Side-chain changes in a nanobody designed against a Butyrivibrio glycosyl transferase

The target is a group 1 glycosyl transferase from Butyrivibrio sp. YAB3001.

Target sequence: MVTGTNVVVCTSLMECLPTTAIEGFMHKCVVIVPDTAGISDYIENGKNGFIYKCNNKEALAESIKYVIDNREAMAEVKEEARKTYERFFQYDSLRKAFLKELSIKE

Starting nanobody, numbered sequentially along the chain: DVQLQESGGGLVQAGGSLRLSCAASGSIRKFLVLGWWRQAPGKEREFVARIFQGGPTYLADSVKGRFTISIDSAENTLALQMNRLKPEDTAVYYCFAFYYDTYWGQGTQVTVSS

Folding the sequences together gives this model.
Amino acid sequence: MVTGTNVVVCTSLMECLPTTAIEGFMHKCVVIVPDTAGISDYIENGKNGFIYKCNNKEALAESIKYVIDNREAMAEVKEEARKTYERFFQYDSLRKAFLKELSIKE
Amino acid sequence: DVQLQESGGGLVQAGGSLRLSCAASGSIRKFLVLGWWRQAPGKEREFVARIFQGGPTYLADSVKGRFTISIDSAENTLALQMNRLKPEDTAVYYCFAFYYDTYWGQGTQVTVSS
Repeated sequence: MVTGTNVVVCTSLMECLPTTAIEGFMHKCVVIVPDTAGISDYIENGKNGFIYKCNNKEALAESIKYVIDNREAMAEVKEEARKTYERFFQYDSLRKAFLKELSIKE
Repeated sequence: DVQLQESGGGLVQAGGSLRLSCAASGSIRKFLVLGWWRQAPGKEREFVARIFQGGPTYLADSVKGRFTISIDSAENTLALQMNRLKPEDTAVYYCFAFYYDTYWGQGTQVTVSS
């Protein structure tokens, strides 16, 4: 468990499912990603994470300010992030780890 | 497509009050952050007030105790109540909103005469 880490910002424009964002969901972090990242398809902005307009520095800054200055609301966002991980990513991560342990290629 | 339109600006004597409104083309409840910025002639645009949807408000030090920011969900507007106006408050006032992109209104002129 990563203590003291509450916010994960992904700035990769081309990653479909960045590992950093998935780990953010897993650990109840607040995840912030650009609208061009494929993982944004799993985010309802303000509910289980945050989406910002790609290459809009002002939008990224506003997302970060919202998270920092609205900490009481973030408790629910963090819980919804974990639920997002459990619903969409936990099963696939476990399946891949299992196949790797058995040295089976998918 | 989001459009923001300010209204309520005008000429007022020092010590007076004005109420600015900002209408949004879509539901104002969608935005995470709404606010007001202003720009006086020959100066950089400066922060005036910010409100987080369902959350706290923040005011610039220069307007604390005189200005109040609010959302009227029934009227689908953002408001700025400006009291005890000073000549230094003279500026174009811009409505600002954020959801995942940022949106700005075209501005409304406020002029405070001594």

All structures and effects of sequence changes described here come from computational prediction, not measurement.

The first design puts phenylalanine in place of both Leu32 and Tyr58 of the binder. Leu32, in CDR1, rests against target Phe50 and Tyr66, while Tyr58, in CDR2, hydrogen-bonds to the backbone of target Asp69. Predicted binding is much weaker. No reliable complex emerges, so the loss cannot be traced to either change.

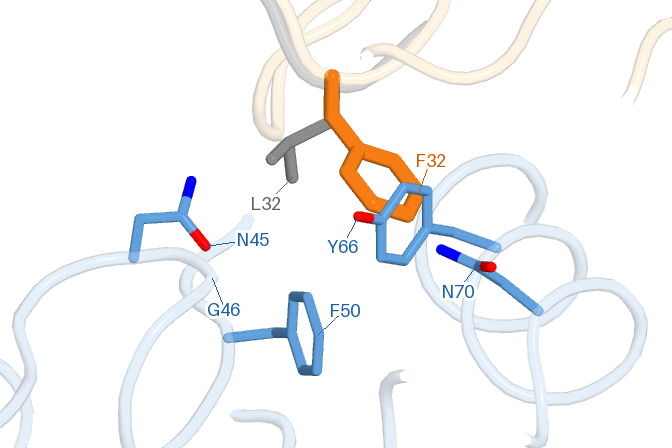
Phenylalanine in place of Leu32, overlaid on the earlier pose near target Phe50 and Tyr66, with the old side chain gray, the new one orange and target residues blue. Throughout, dashed lines are the polar contacts of just the one model drawn; only those that persist from model to model count as bonds in the text.

Again from the starting sequence, methionine replaces Val33, which grazes target Glu62 and Tyr66, and serine replaces Thr102, a CDR3 residue hydrogen-bonded to target Asn56 and Glu58. The calculation strongly disfavors the pair and cannot place the binder with confidence. Added bulk at 33 or the missing methyl group at 102 could be responsible.

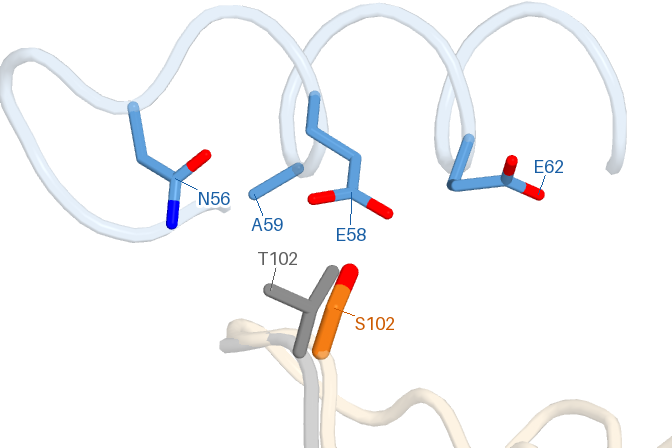
Serine in place of Thr102, beside target Asn56, Glu58 and Ala59.

The next design has aspartate in place of Tyr58, the partner of target Asp69, and glutamate in place of Tyr99, which lies against target Asn45. It is predicted to bind more tightly, and both changes are kept. Glu99 retains a backbone hydrogen bond to Asn45, Asp58 makes no steady contact, and binder Arg50 loses its salt bridge to target Glu62. These contacts do not explain the gain.

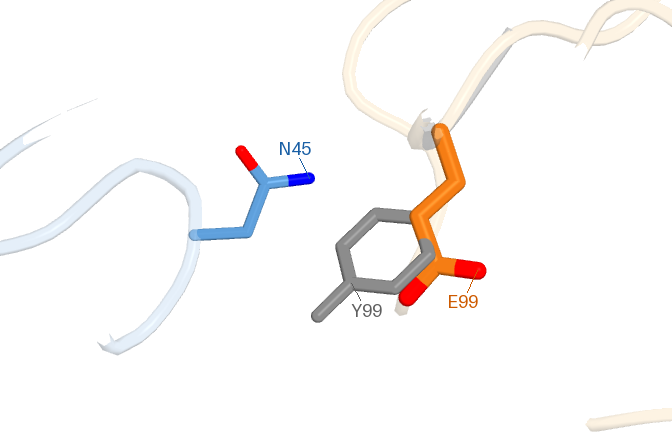
Glutamate in place of Tyr99, beside target Asn45.

On this background, valine replaces Leu32, next to target Phe50 and Tyr66, and lysine replaces Arg50, which leans on target Lys65 despite their like charges. The result is a large predicted loss, with no dependable binding arrangement. Both changes preserve chemical class, suggesting that length or shape matters at one or both sites.

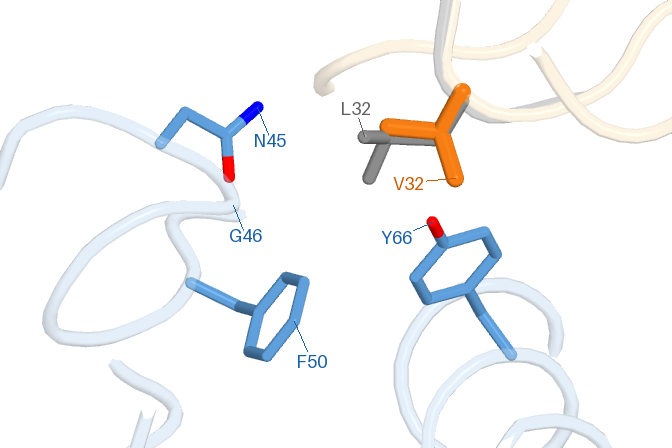
Valine in place of Leu32, overlaid on the earlier pose near target Phe50 and Tyr66.

In CDR3, proline is tried in place of Phe96, which touches target Glu62, with phenylalanine in place of Tyr100, which covers target Asp35, Ile51, Tyr52 and Lys53. This is expected to reduce affinity sharply, and the binder's position becomes uncertain. Proline may distort the base of the loop, although its effect is not separated from that of removing the tyrosine hydroxyl.

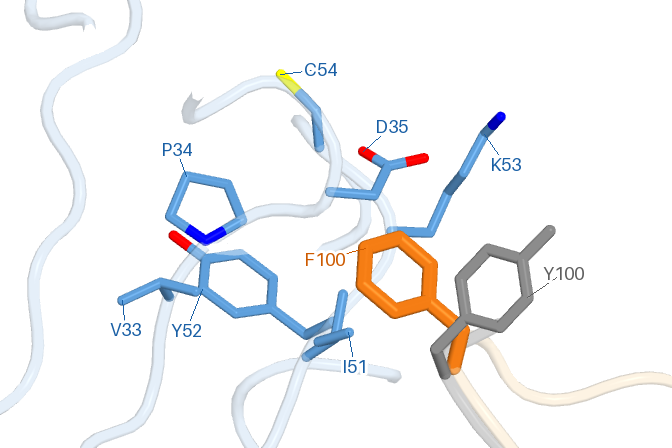
Phenylalanine in place of Tyr100, overlaid on the earlier pose near target Asp35, Ile51, Tyr52 and Lys53.

Another design puts arginine in place of Leu32, at target Phe50 and Tyr66, and tyrosine in place of Thr102, at target Asn56, Glu58 and Ala59. Predicted binding is far weaker, with no trustworthy contacts to inspect. A charge on the aromatic patch and a large ring in threonine's space are both plausible causes.

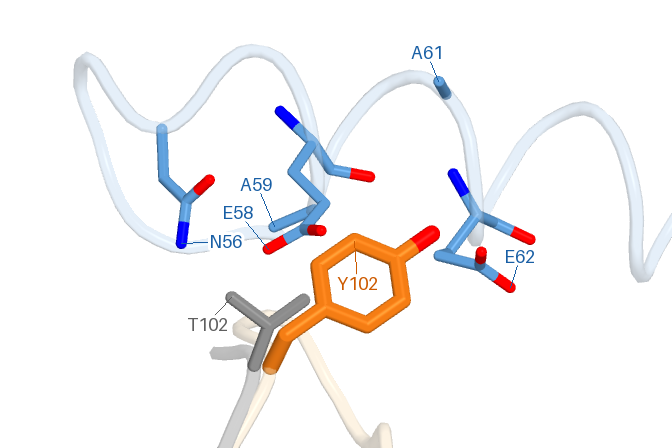
Tyrosine in place of Thr102, overlaid on the earlier pose near target Asn56, Glu58 and Ala59.

Leucine then replaces Tyr100, whose backbone pairs with that of target Lys53, and isoleucine replaces Thr102, the hydrogen-bond partner of target Asn56 and Glu58. The combination is heavily disfavored by the calculation, which finds no convincing complex. Isoleucine's lack of a hydroxyl may contribute.

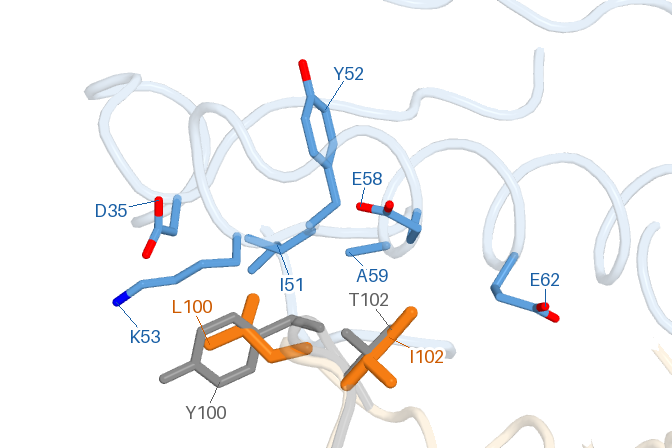
Leucine in place of Tyr100 and isoleucine in place of Thr102, near target Ile51, Lys53 and Glu58.

Valine in place of Thr102, as a single change, swaps a hydroxyl for a methyl group beside target Asn56 and Glu58. This design is predicted to bind more weakly. Valine still sits against target Glu58 and Ala59, but both hydrogen bonds disappear. Because the two side chains are similar in shape, those bonds probably account for threonine's advantage.

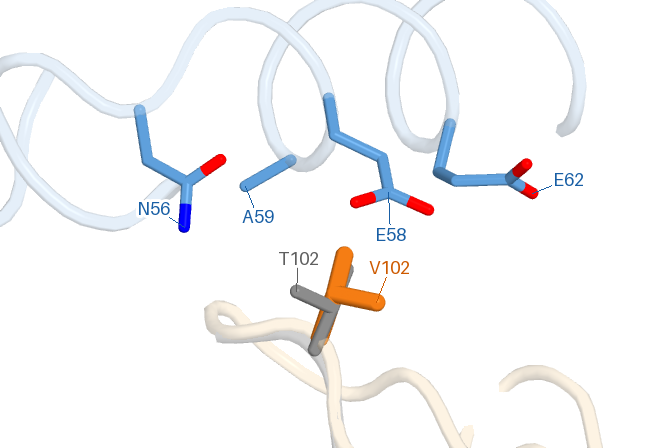
Valine in place of Thr102, beside target Asn56, Glu58 and Ala59.

In CDR2, methionine takes the place of Phe52, which contacts target Tyr66 and Asp69. Predicted binding is essentially unchanged, and phenylalanine stays. Methionine reaches the same two residues, so a flexible nonpolar chain can apparently stand in for the ring.

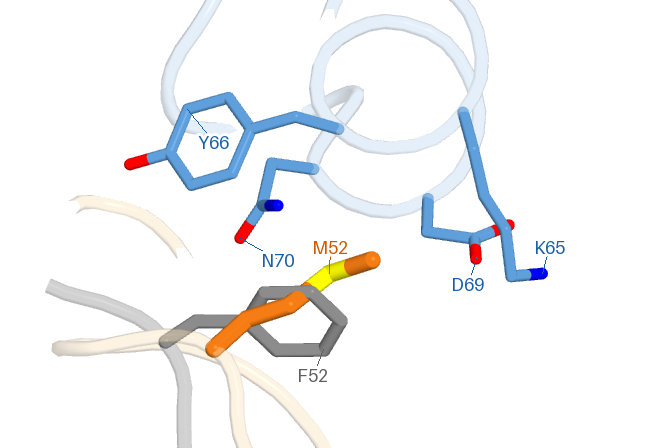
Methionine in place of Phe52, beside target Tyr66 and Asp69.

Tyrosine is tried next in place of Phe52, against the same target Tyr66 and Asp69. The change is expected to enhance affinity and joins the best design so far. Binder Tyr52 keeps both contacts, reaches target Asn70 and hydrogen-bonds to Asp69. The likely advantage is its hydroxyl, a donor that neither phenylalanine nor methionine offers.

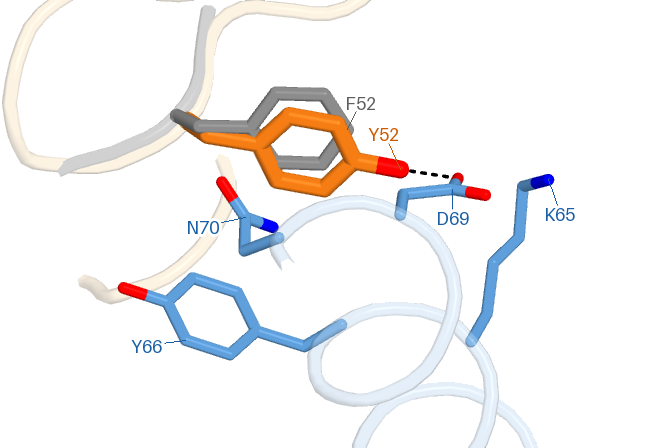
Tyrosine in place of Phe52, beside target Tyr66, Asp69 and Asn70.

The following design has glutamine in place of Tyr100, which spans target Asp35, Ile51, Tyr52 and Lys53. Predicted affinity is about the same, and the change is not adopted. Glutamine lies against Ile51 alone but preserves the backbone hydrogen bond with Lys53, suggesting that this bond matters more than the ring's broad coverage.

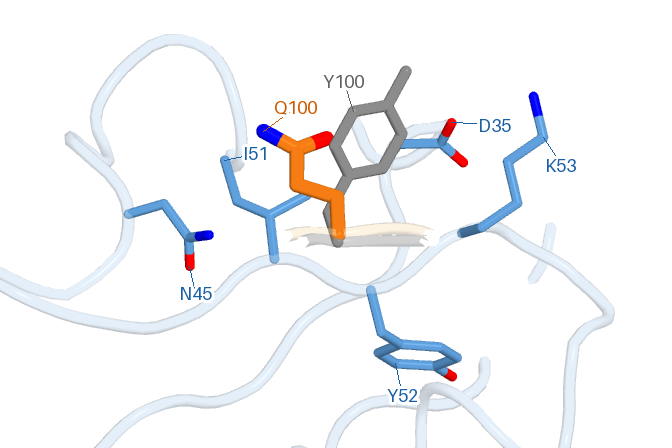
Glutamine in place of Tyr100, near target Asp35, Ile51 and Lys53.

In CDR1, threonine replaces Val33, which makes only glancing contact with target Glu62 and Tyr66. The calculation favors this change, and it is carried forward. Thr33 touches the same residues just as lightly, so the contacts leave the improvement unexplained.

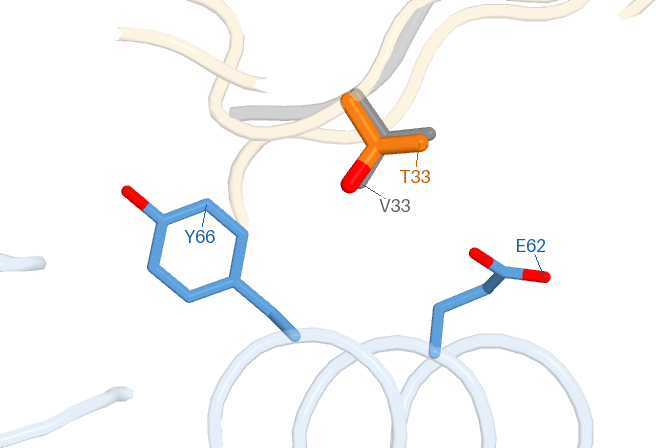
Threonine in place of Val33, near target Glu62 and Tyr66.

Asparagine in place of Arg50, the neighbor of target Lys65, is combined with leucine in place of Phe96, which rests on target Glu62. A large predicted loss follows, without a reliable bound structure. Any relief of charge repulsion is apparently outweighed, perhaps by poorer packing from one or both smaller side chains.

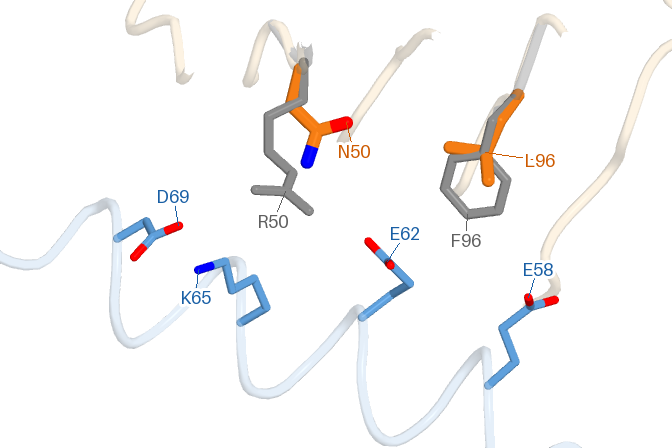
Asparagine in place of Arg50 and leucine in place of Phe96, overlaid on the earlier pose near target Glu62 and Lys65.

Isoleucine in place of Leu32 moves the branch point of the side chain facing target Phe50 and Tyr66. Predicted binding is weaker than for the best design so far. Isoleucine meets the same two rings, so no lost partner explains the result; branching next to the backbone may simply fit less well.

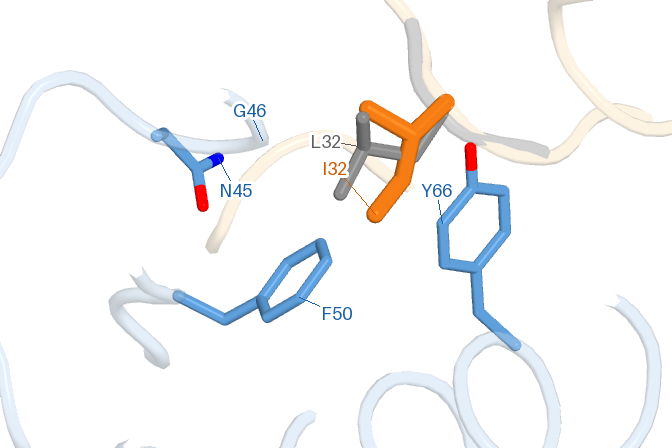
Isoleucine in place of Leu32, beside target Phe50 and Tyr66.

Valine replaces Tyr100, over target Asp35 and Ile51 to Lys53, while glutamate replaces Asp101, which touches target Lys53 and hydrogen-bonds to Asn56. The calculation shows no clear preference, and neither change is kept. Val100 contacts target Ile51 and Tyr52 and holds the backbone bond to Lys53, which Glu101 still touches. Binder positions 101 and 102 both lose their bonds to Asn56, and Phe96 leaves target Glu62. Why these losses cost so little is unclear.

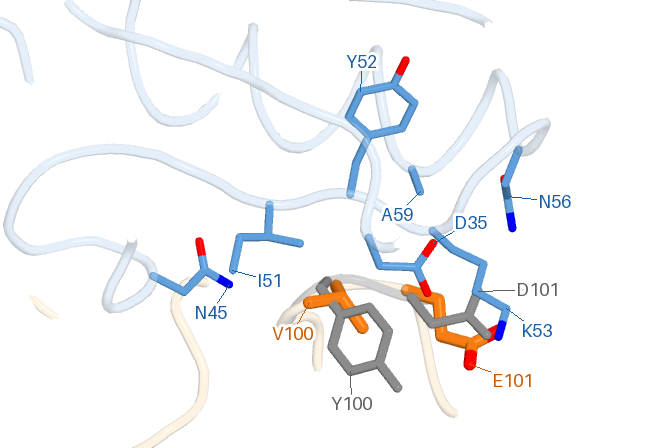
Valine in place of Tyr100 and glutamate in place of Asp101, near target Ile51, Lys53 and Asn56.

Glutamate is placed at Phe98, which lies across Ala59, Glu62 and Ser63 of a target helix, together with lysine in place of Tyr100, beside target Lys53. This design is predicted to bind far more weakly, and its placement is unresolved. Either change could introduce repulsion, glutamate with Glu62 or lysine with Lys53.

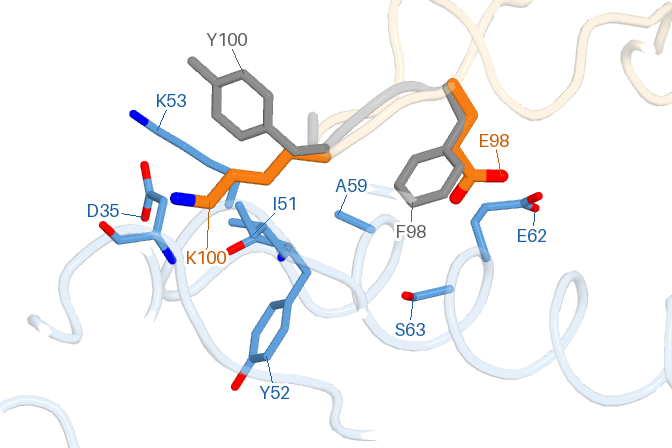
Glutamate in place of Phe98 and lysine in place of Tyr100, overlaid on the earlier pose near target Lys53 and Glu62.

The best design overall carries threonine in place of Val33, tyrosine in place of Phe52, aspartate in place of Tyr58 and glutamate in place of Tyr99. Its predicted binding is much stronger than that of the starting nanobody, although the modelled interface is only moderately certain and leaves binder Asp58 near the like-charged target Asp69.

Final sequence: DVQLQESGGGLVQAGGSLRLSCAASGSIRKFLTLGWWRQAPGKEREFVARIYQGGPTDLADSVKGRFTISIDSAENTLALQMNRLKPEDTAVYYCFAFEYDTYWGQGTQVTVSS

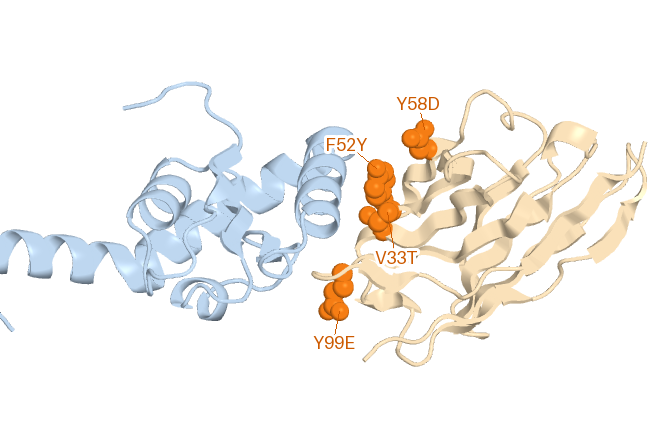
The whole final complex, with the target pale blue, the binder pale orange and the side chains that differ from the start as orange spheres.

For this target, the predictions favor a binder with leucine at 32 against target Phe50 and Tyr66, tyrosine at 52 bonding to target Asp69, and threonine at 102 bonding to target Asn56 and Glu58. Binder Phe96, Phe98 and Trp104 cover the target helix around Glu58 to Ser63, and Arg50 meets target Lys65, though none of these is tested alone. Position 100 pairs with the backbone of target Lys53 and can do without an aromatic ring. Threonine at 33 and the combination of Asp58 and Glu99 are also favored, for reasons the contacts do not reveal. The calculations argue against replacing Leu32 even with its isomer and against removing the hydroxyl at 102. More tentatively, because the evidence comes from paired changes, they discourage bulk at 33, shorter side chains at 50, and loss of the rings at 96 and 98.